Designing a nanobody against SepF

The target was the cell division protein SepF from Mycoplasmatota: MAKNKKAFDRVEFVLFNDDIDVLKTADKLLEGRPLIVNFEEFDKIEANKILTFLSGVIYALDGEIEQIQDKIFLFATKEDYKDGSLRKFVREHKE

The starting nanobody, numbered sequentially along its chain, was: QVQLQESGGGLVQAGGSLRLSCAASGSDFEIKQAGWYRQAPGKQREFVAISAGQLTIYAGSVKGRFTISRDNAKNTVYLQMNSLEPEDTAVYYCNVGIQRKIYWGQGTQVTVSA

This is the structural model for those sequences.
Amino acid sequence: MAKNKKAFDRVEFVLFNDDIDVLKTADKLLEGRPLIVNFEEFDKIEANKILTFLSGVIYALDGEIEQIQDKIFLFATKEDYKDGSLRKFVREHKE
Amino acid sequence: QVQLQESGGGLVQAGGSLRLSCAASGSDFEIKQAGWYRQAPGKQREFVAISAGQLTIYAGSVKGRFTISRDNAKNTVYLQMNSLEPEDTAVYYCNVGIQRKIYWGQGTQVTVSA
Repeated sequence: MAKNKKAFDRVEFVLFNDDIDVLKTADKLLEGRPLIVNFEEFDKIEANKILTFLSGVIYALDGEIEQIQDKIFLFATKEDYKDGSLRKFVREHKE
Repeated sequence: QVQLQESGGGLVQAGGSLRLSCAASGSDFEIKQAGWYRQAPGKQREFVAISAGQLTIYAGSVKGRFTISRDNAKNTVYLQMNSLEPEDTAVYYCNVGIQRKIYWGQGTQVTVSA
């Protein structure tokens, strides 16, 4: 049943691209979906603008951002971190 | 433009193996992110495996049994599925990021019989 999936099992993986609306990405966070967002298609300046906007959203949700790799970030709320699955994932793949 | 051709699905007994392939048409593209997703009857689509940069990510239900890989020279993404279980039965979709766009395959059926 409605079990409760671990937070990691609810993560949506997003390659940020020209067809993505940053506001719709924010809406996914507002709806409680943890995101791993890949900015590899974007240069550092573009990626930082989007990251700054989403950081504000995550702050309002009492959440955290974890950098996994150079241009790949995990966005999740405090509630999502409680079961440890996200931190375990980050620890296993962090560079 | 970019078309994805999925193959390798089918019927297999529990405990068996299948290898899915997803070939992107075109010679000048570099795949930036690749993934496999699946949708079982009556369920929502869920991720199975993602390859992004140096990061390789698996859903917990398949970790240790499934392996995603890429051959960038052939613009092809693979999913090696071992120790298959009936719960792995689903339509499997590949998903690739190329030139700041995302492309999805049409899906290939995998059926695992007890």

All the structures and binding outcomes described here were computed, not measured.

1. We began with the binder replacements L55T, G97F and R100S. In CDR2, L55 rested on the target's I68, I72 and H93. In CDR3, G97 grazed the target's L15 and E41, while R100 formed salt bridges to D18 and E46, hydrogen-bonded with D18 and E41, and lay against F42. The variant was predicted to bind far less strongly than the parent sequence. It had no reliable placement on the target. Losing arginine's reach and charge was a plausible cause, although either other replacement could have contributed.

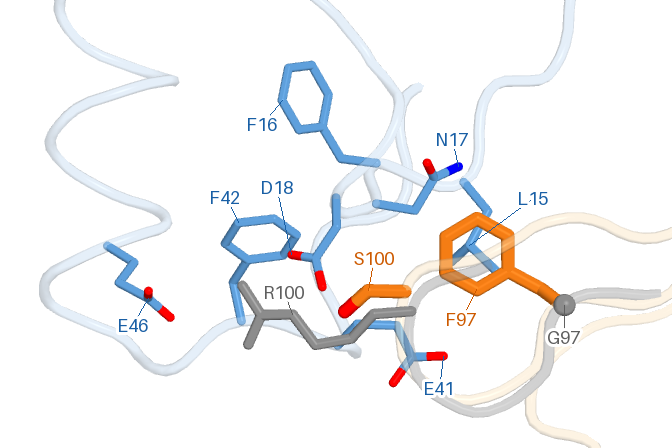
R100S and G97F laid onto the parent's pose near target D18, E41, F42 and E46, with old side chains gray, new ones orange and target residues blue. Throughout, dashed lines are the polar contacts of just the one model drawn; some don't hold up in repeat predictions, and the text doesn't count them.

2. Next came Q33L and L55E. The binder's Q33, in CDR1, touched target L15 and hydrogen-bonded to N38, while L55 sat on the I68, I72 and H93 patch. Following these replacements, the modelled complex was much less stable. Its geometry was uncertain, but leucine could not have kept glutamine's side-chain hydrogen bond, and glutamate may have brought an unwelcome charge to a largely nonpolar patch.

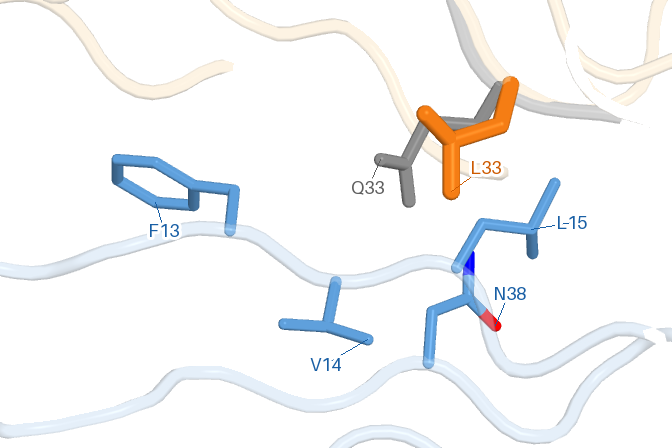
Q33L laid onto the parent's pose beside target F13, L15 and N38.

3. The binder then received K32L and Q54G. K32 in CDR1 leaned on target E41, and Q54 in CDR2 hydrogen-bonded through its backbone to target Q69. The predicted outcome for binding was essentially no change, so the parent sequence stayed. Leucine still met E41, and glycine kept the backbone bond, suggesting that neither original side chain was essential.

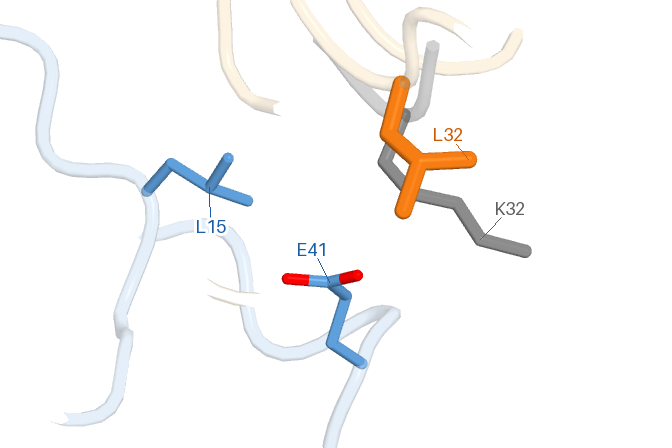
K32L beside target L15 and E41.

4. K32Y revisited the binder's contact with target E41, together with I98H at a CDR3 residue that only brushed that glutamate. The computed binding verdict was steady, and neither replacement was kept. Y32 reached both E40 and E41 on the target, while H98 remained marginal. A broader contact there was apparently not enough in this pairing.

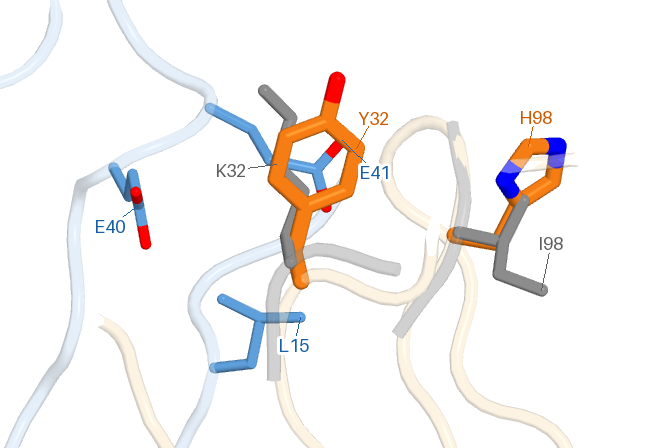
K32Y and I98H near target E40 and E41.

5. We turned to G53D, I98T and R100Y. The backbone of G53, in CDR2, hydrogen-bonded to target E40, I98 skimmed E41, and R100 bridged to the target's D18 and E46. The predicted effect on binding was negative, and no dependable pose emerged. Adding an acid beside E40 while removing a positive charge probably suited this acidic surface poorly.

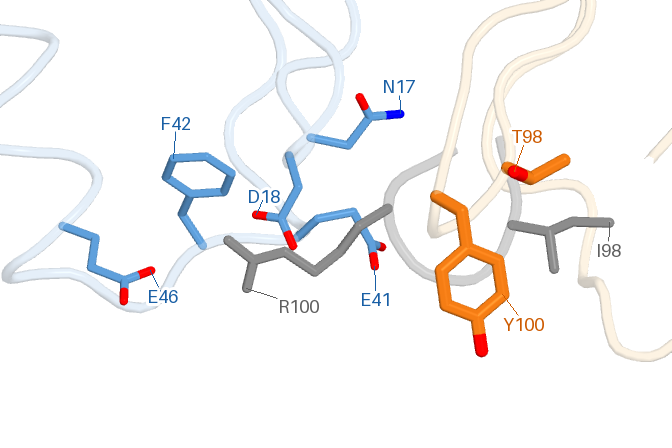
R100Y and I98T near target D18, E41, F42 and E46.

6. K32V and G53K replaced the binder's lysine against target E41 and its glycine bonded to target E40. With these in place, predicted binding rose, and the variant became the parent sequence. V32 nestled against both glutamates, while K53 lay along E40 and formed a salt bridge with it. The positive charge had perhaps moved to a more useful position, although valine's share could not be separated out.

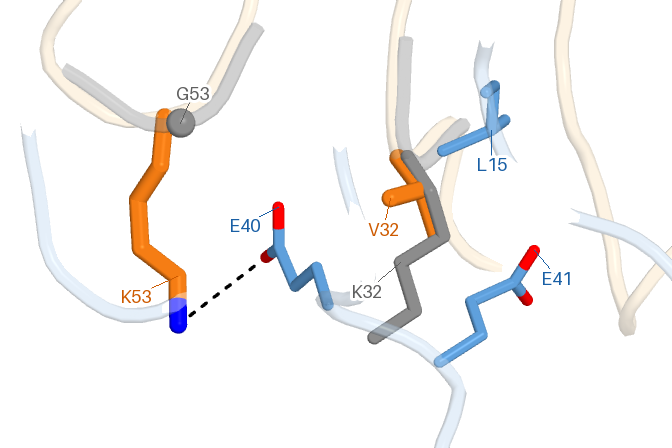
K32V and G53K beside target E40 and E41.

7. K53L and L55W altered that salt bridge to target E40 and the binder leucine now resting on target I72 and H93. This variant was expected to bind less strongly than the parent sequence. L53 still touched E40 but could not pair with its charge. W55 spread across the target's I36, I68, Q69, I72, F89 and H93, while binder I57 lost target F8. The lost charge, or a bulky ring disturbing its neighbours, may have outweighed the added surface.

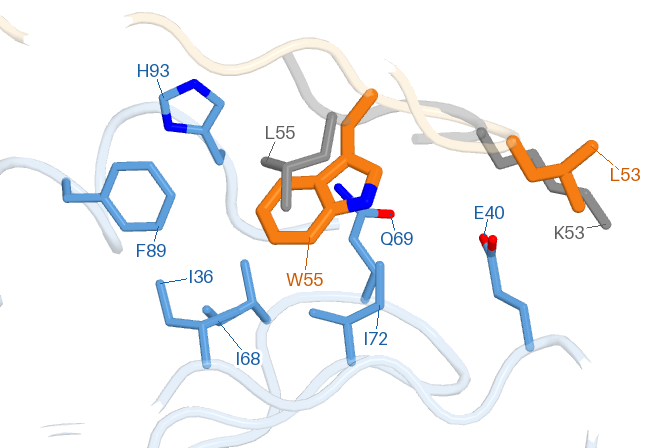
L55W and K53L among target E40, I68, I72, F89 and H93.

8. G97M, R100F and I102V all lay in CDR3, where G97 grazed target L15, I102 pressed against it, and R100 engaged the target's D18, E41, F42 and E46. Following these replacements, the computed complex was far less stable, with no trustworthy arrangement. Serine, tyrosine and phenylalanine at position 100 had now each accompanied a predicted decline. That pointed to a need for arginine, though it was never replaced alone, and crowding at position 97 remained possible.

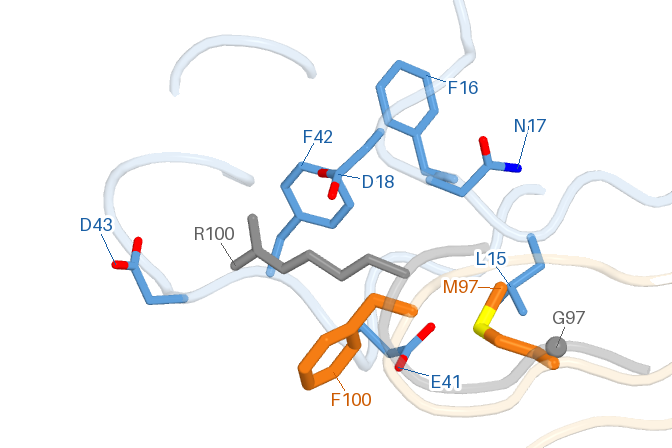
R100F and G97M laid onto the parent's pose near target L15, D18, E41 and F42.

9. In CDR2 we then made A52L and Q54G. A52 only skirted the target's N38 and I72, as Q54 did its Q69 and E95. Predicted binding came out about the same, and the parent sequence was retained. L52 remained loosely engaged, and G54 made no lasting contact. Elsewhere, binder Q44, F47 and K53 gained target R33, D9 and I72 respectively, while binder L55 lost I72 and K63 lost its salt bridge to E92. These shifts may have cancelled out.

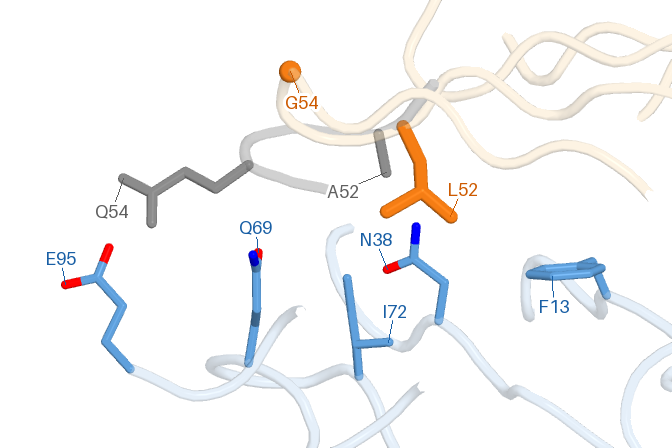
A52L and Q54G near target F13, N38, Q69 and I72.

10. Q33S and Q54H replaced the binder glutamine bonded to target N38 and the one lightly touching target Q69 and E95. The modelled verdict was that binding worsened. H54 made a backbone hydrogen bond to Q69, and S33 kept L15 but no longer bonded to N38. Binder K53 and I102 also lost their packing against target E40 and L15. Considered alongside Q33L, this suggested that position 33 needed both length and polarity.

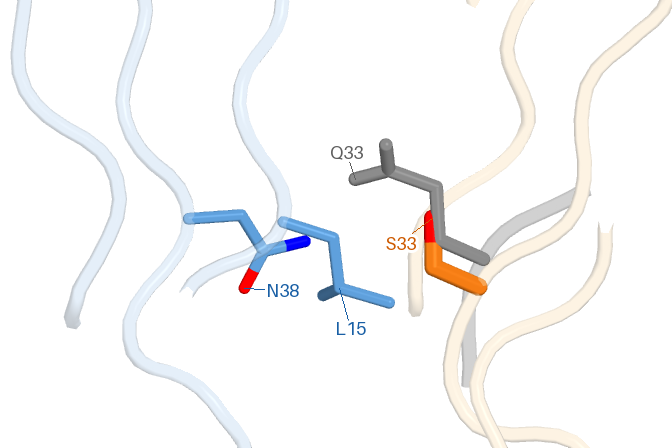
Q33S beside target L15 and N38.

11. I50V, K101E and I102K followed. The binder's I50 in CDR2 and I102 in CDR3 rested on target F13 and L15 respectively, while K101 hovered near target N17 and D19. The computed effect on binding was strongly negative, and the pose was unresolved. Glutamate may have been repelled by D19, and valine may have covered F13 less well, but no single cause could be assigned.

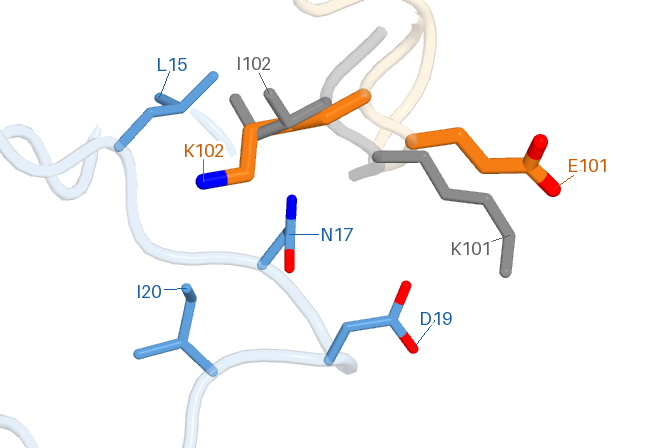
I102K and K101E near target L15, N17 and D19.

12. V32E, K53N and I98D surrounded the target's E40 and E41. V32 touched both, K53 paired with E40, and I98 grazed E41. With these replacements, predicted binding fell sharply. No convincing pose was found. Two added acids and a lost lysine probably set up repulsion with the target's glutamates.

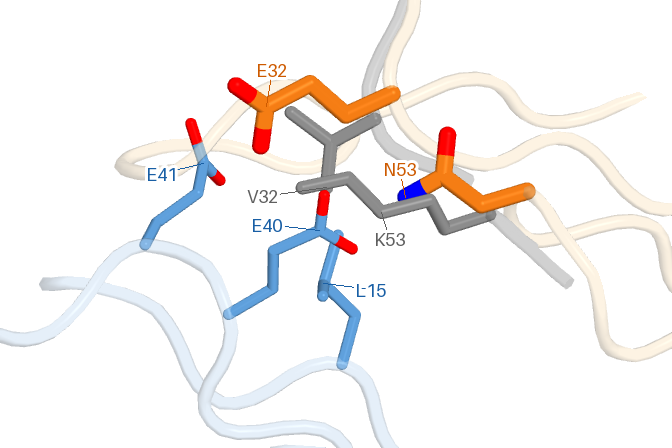
K53N and V32E laid onto the parent's pose beside target E40 and E41.

13. We then tried A52I and I102S. The binder's A52 was just within reach of target N38 and I72, and I102 leaned on target L15. This variant was predicted to bind more strongly, and it became the parent sequence. I52 settled against target I72, as did binder K53. S102 traded L15 for a hydrogen bond to target N17 and a backbone bond to D19. Better filling beside the strand and polar pairing with the loop could each have helped.

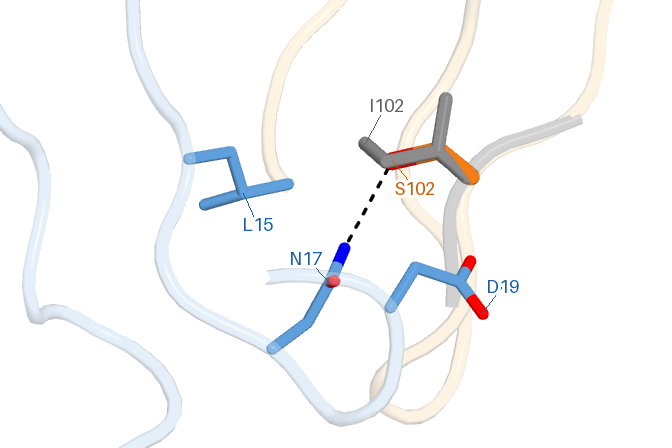
I102S beside target L15, N17 and D19.

14. Next were L55F, Y58Q and S102Y. L55 now touched target Q69 and H93, Y58 in CDR2 brushed target F8, and S102 bonded to N17 and D19. Following these replacements, the modelled complex was about equally stable, and they were set aside. F55 added target I72, while Q58 stayed peripheral. Y102 kept the D19 bond, bonded to the backbone of target L15, and covered L15, N17 and I20. Binder K63 also approached target K88, and these like charges may have offset any gain.

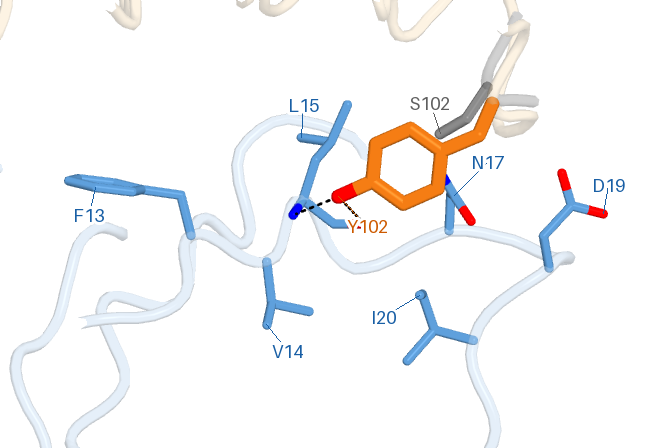
S102Y among target L15, N17, D19 and I20.

15. The binder then took E30S, Q54T and Q99N. Neither E30 in CDR1 nor Q54 had a persistent target contact, and Q99 in CDR3 only skimmed target E41. The predicted outcome was an improvement, making this the parent sequence. T54 hydrogen-bonded to target Q69 and the backbone of N99 to E41, although binder F47 lost target F8. S30 remained out of contact. The new bonds may have helped, as might removing an acid from a binder facing an acidic surface.

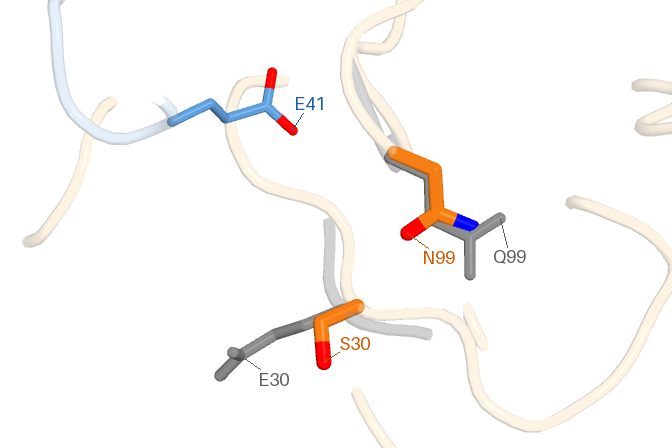
Q99N and E30S, shown with target E41.

16. F29S replaced a CDR1 residue with no sustained target contact, and L55M replaced the leucine then touching target I68, Q69 and H93. The computed binding verdict was an improvement, and both were kept. M55 exchanged I68 for I72 while retaining Q69 and H93, and S29 stayed clear of the target. Flexible methionine may have fitted the patch better, but the contacts alone did not explain the gain.

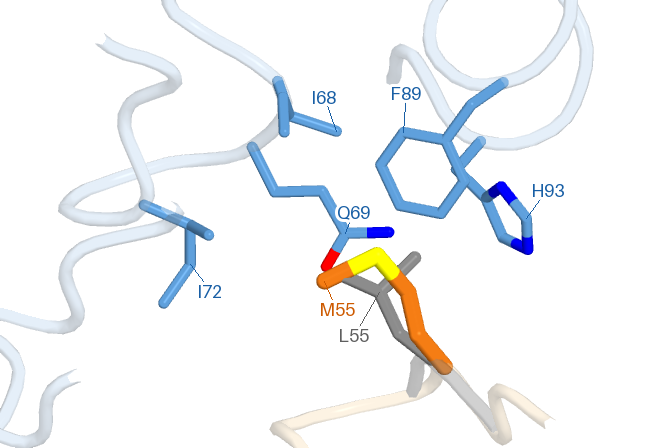
L55M among target I68, Q69, I72 and H93.

That variant was the best overall. It carried F29S, E30S, K32V, A52I, G53K, Q54T, L55M, Q99N and I102S, had a confidently modelled interface, and was predicted to bind far better than the starting nanobody.

Its sequence was: QVQLQESGGGLVQAGGSLRLSCAASGSDSSIVQAGWYRQAPGKQREFVAISIKTMTIYAGSVKGRFTISRDNAKNTVYLQMNSLEPEDTAVYYCNVGINRKSYWGQGTQVTVSA

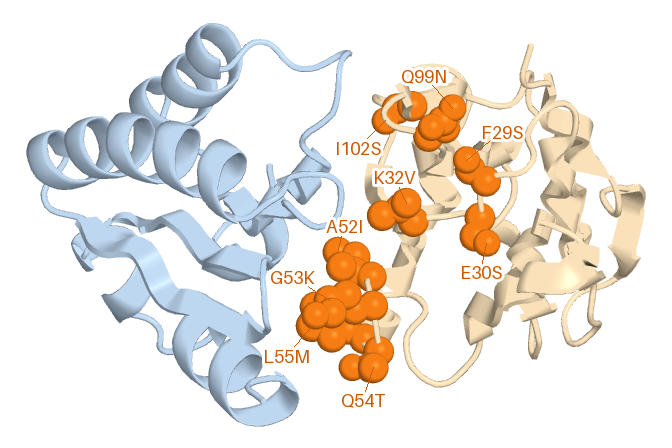
The final complex, with the target pale blue, the binder pale orange and side chains that differ from the start as orange spheres.

So what did this target want? Because replacements always came in groups, the lessons remained inferences. Along the target's acidic side, the predictions favored well-placed positive charge. Binder R100 paired with D18 and E46, and K101 finally paired with D19. K53 lay against E40 and I72, ending with a hydrogen bond to the backbone of D70 in place of its earlier salt bridge. Position 32, beside E40 and E41, tolerated several uncharged side chains, with valine retained.

Over the target's F8, F13, I72, F89 and H93, the predictions favored nonpolar side chains: binder F47, I50, I52, M55 and I57. Around these they favored hydrogen bonds, from binder Q33 to N38, T54 to Q69, the backbone of N99 to E41, and S102 to N17 and D19. They argued against acids at binder positions 32, 53, 55, 98 and 101, against giving up R100, K53 or Q33, and against expecting a larger aromatic side chain to help merely because it touched more of the target.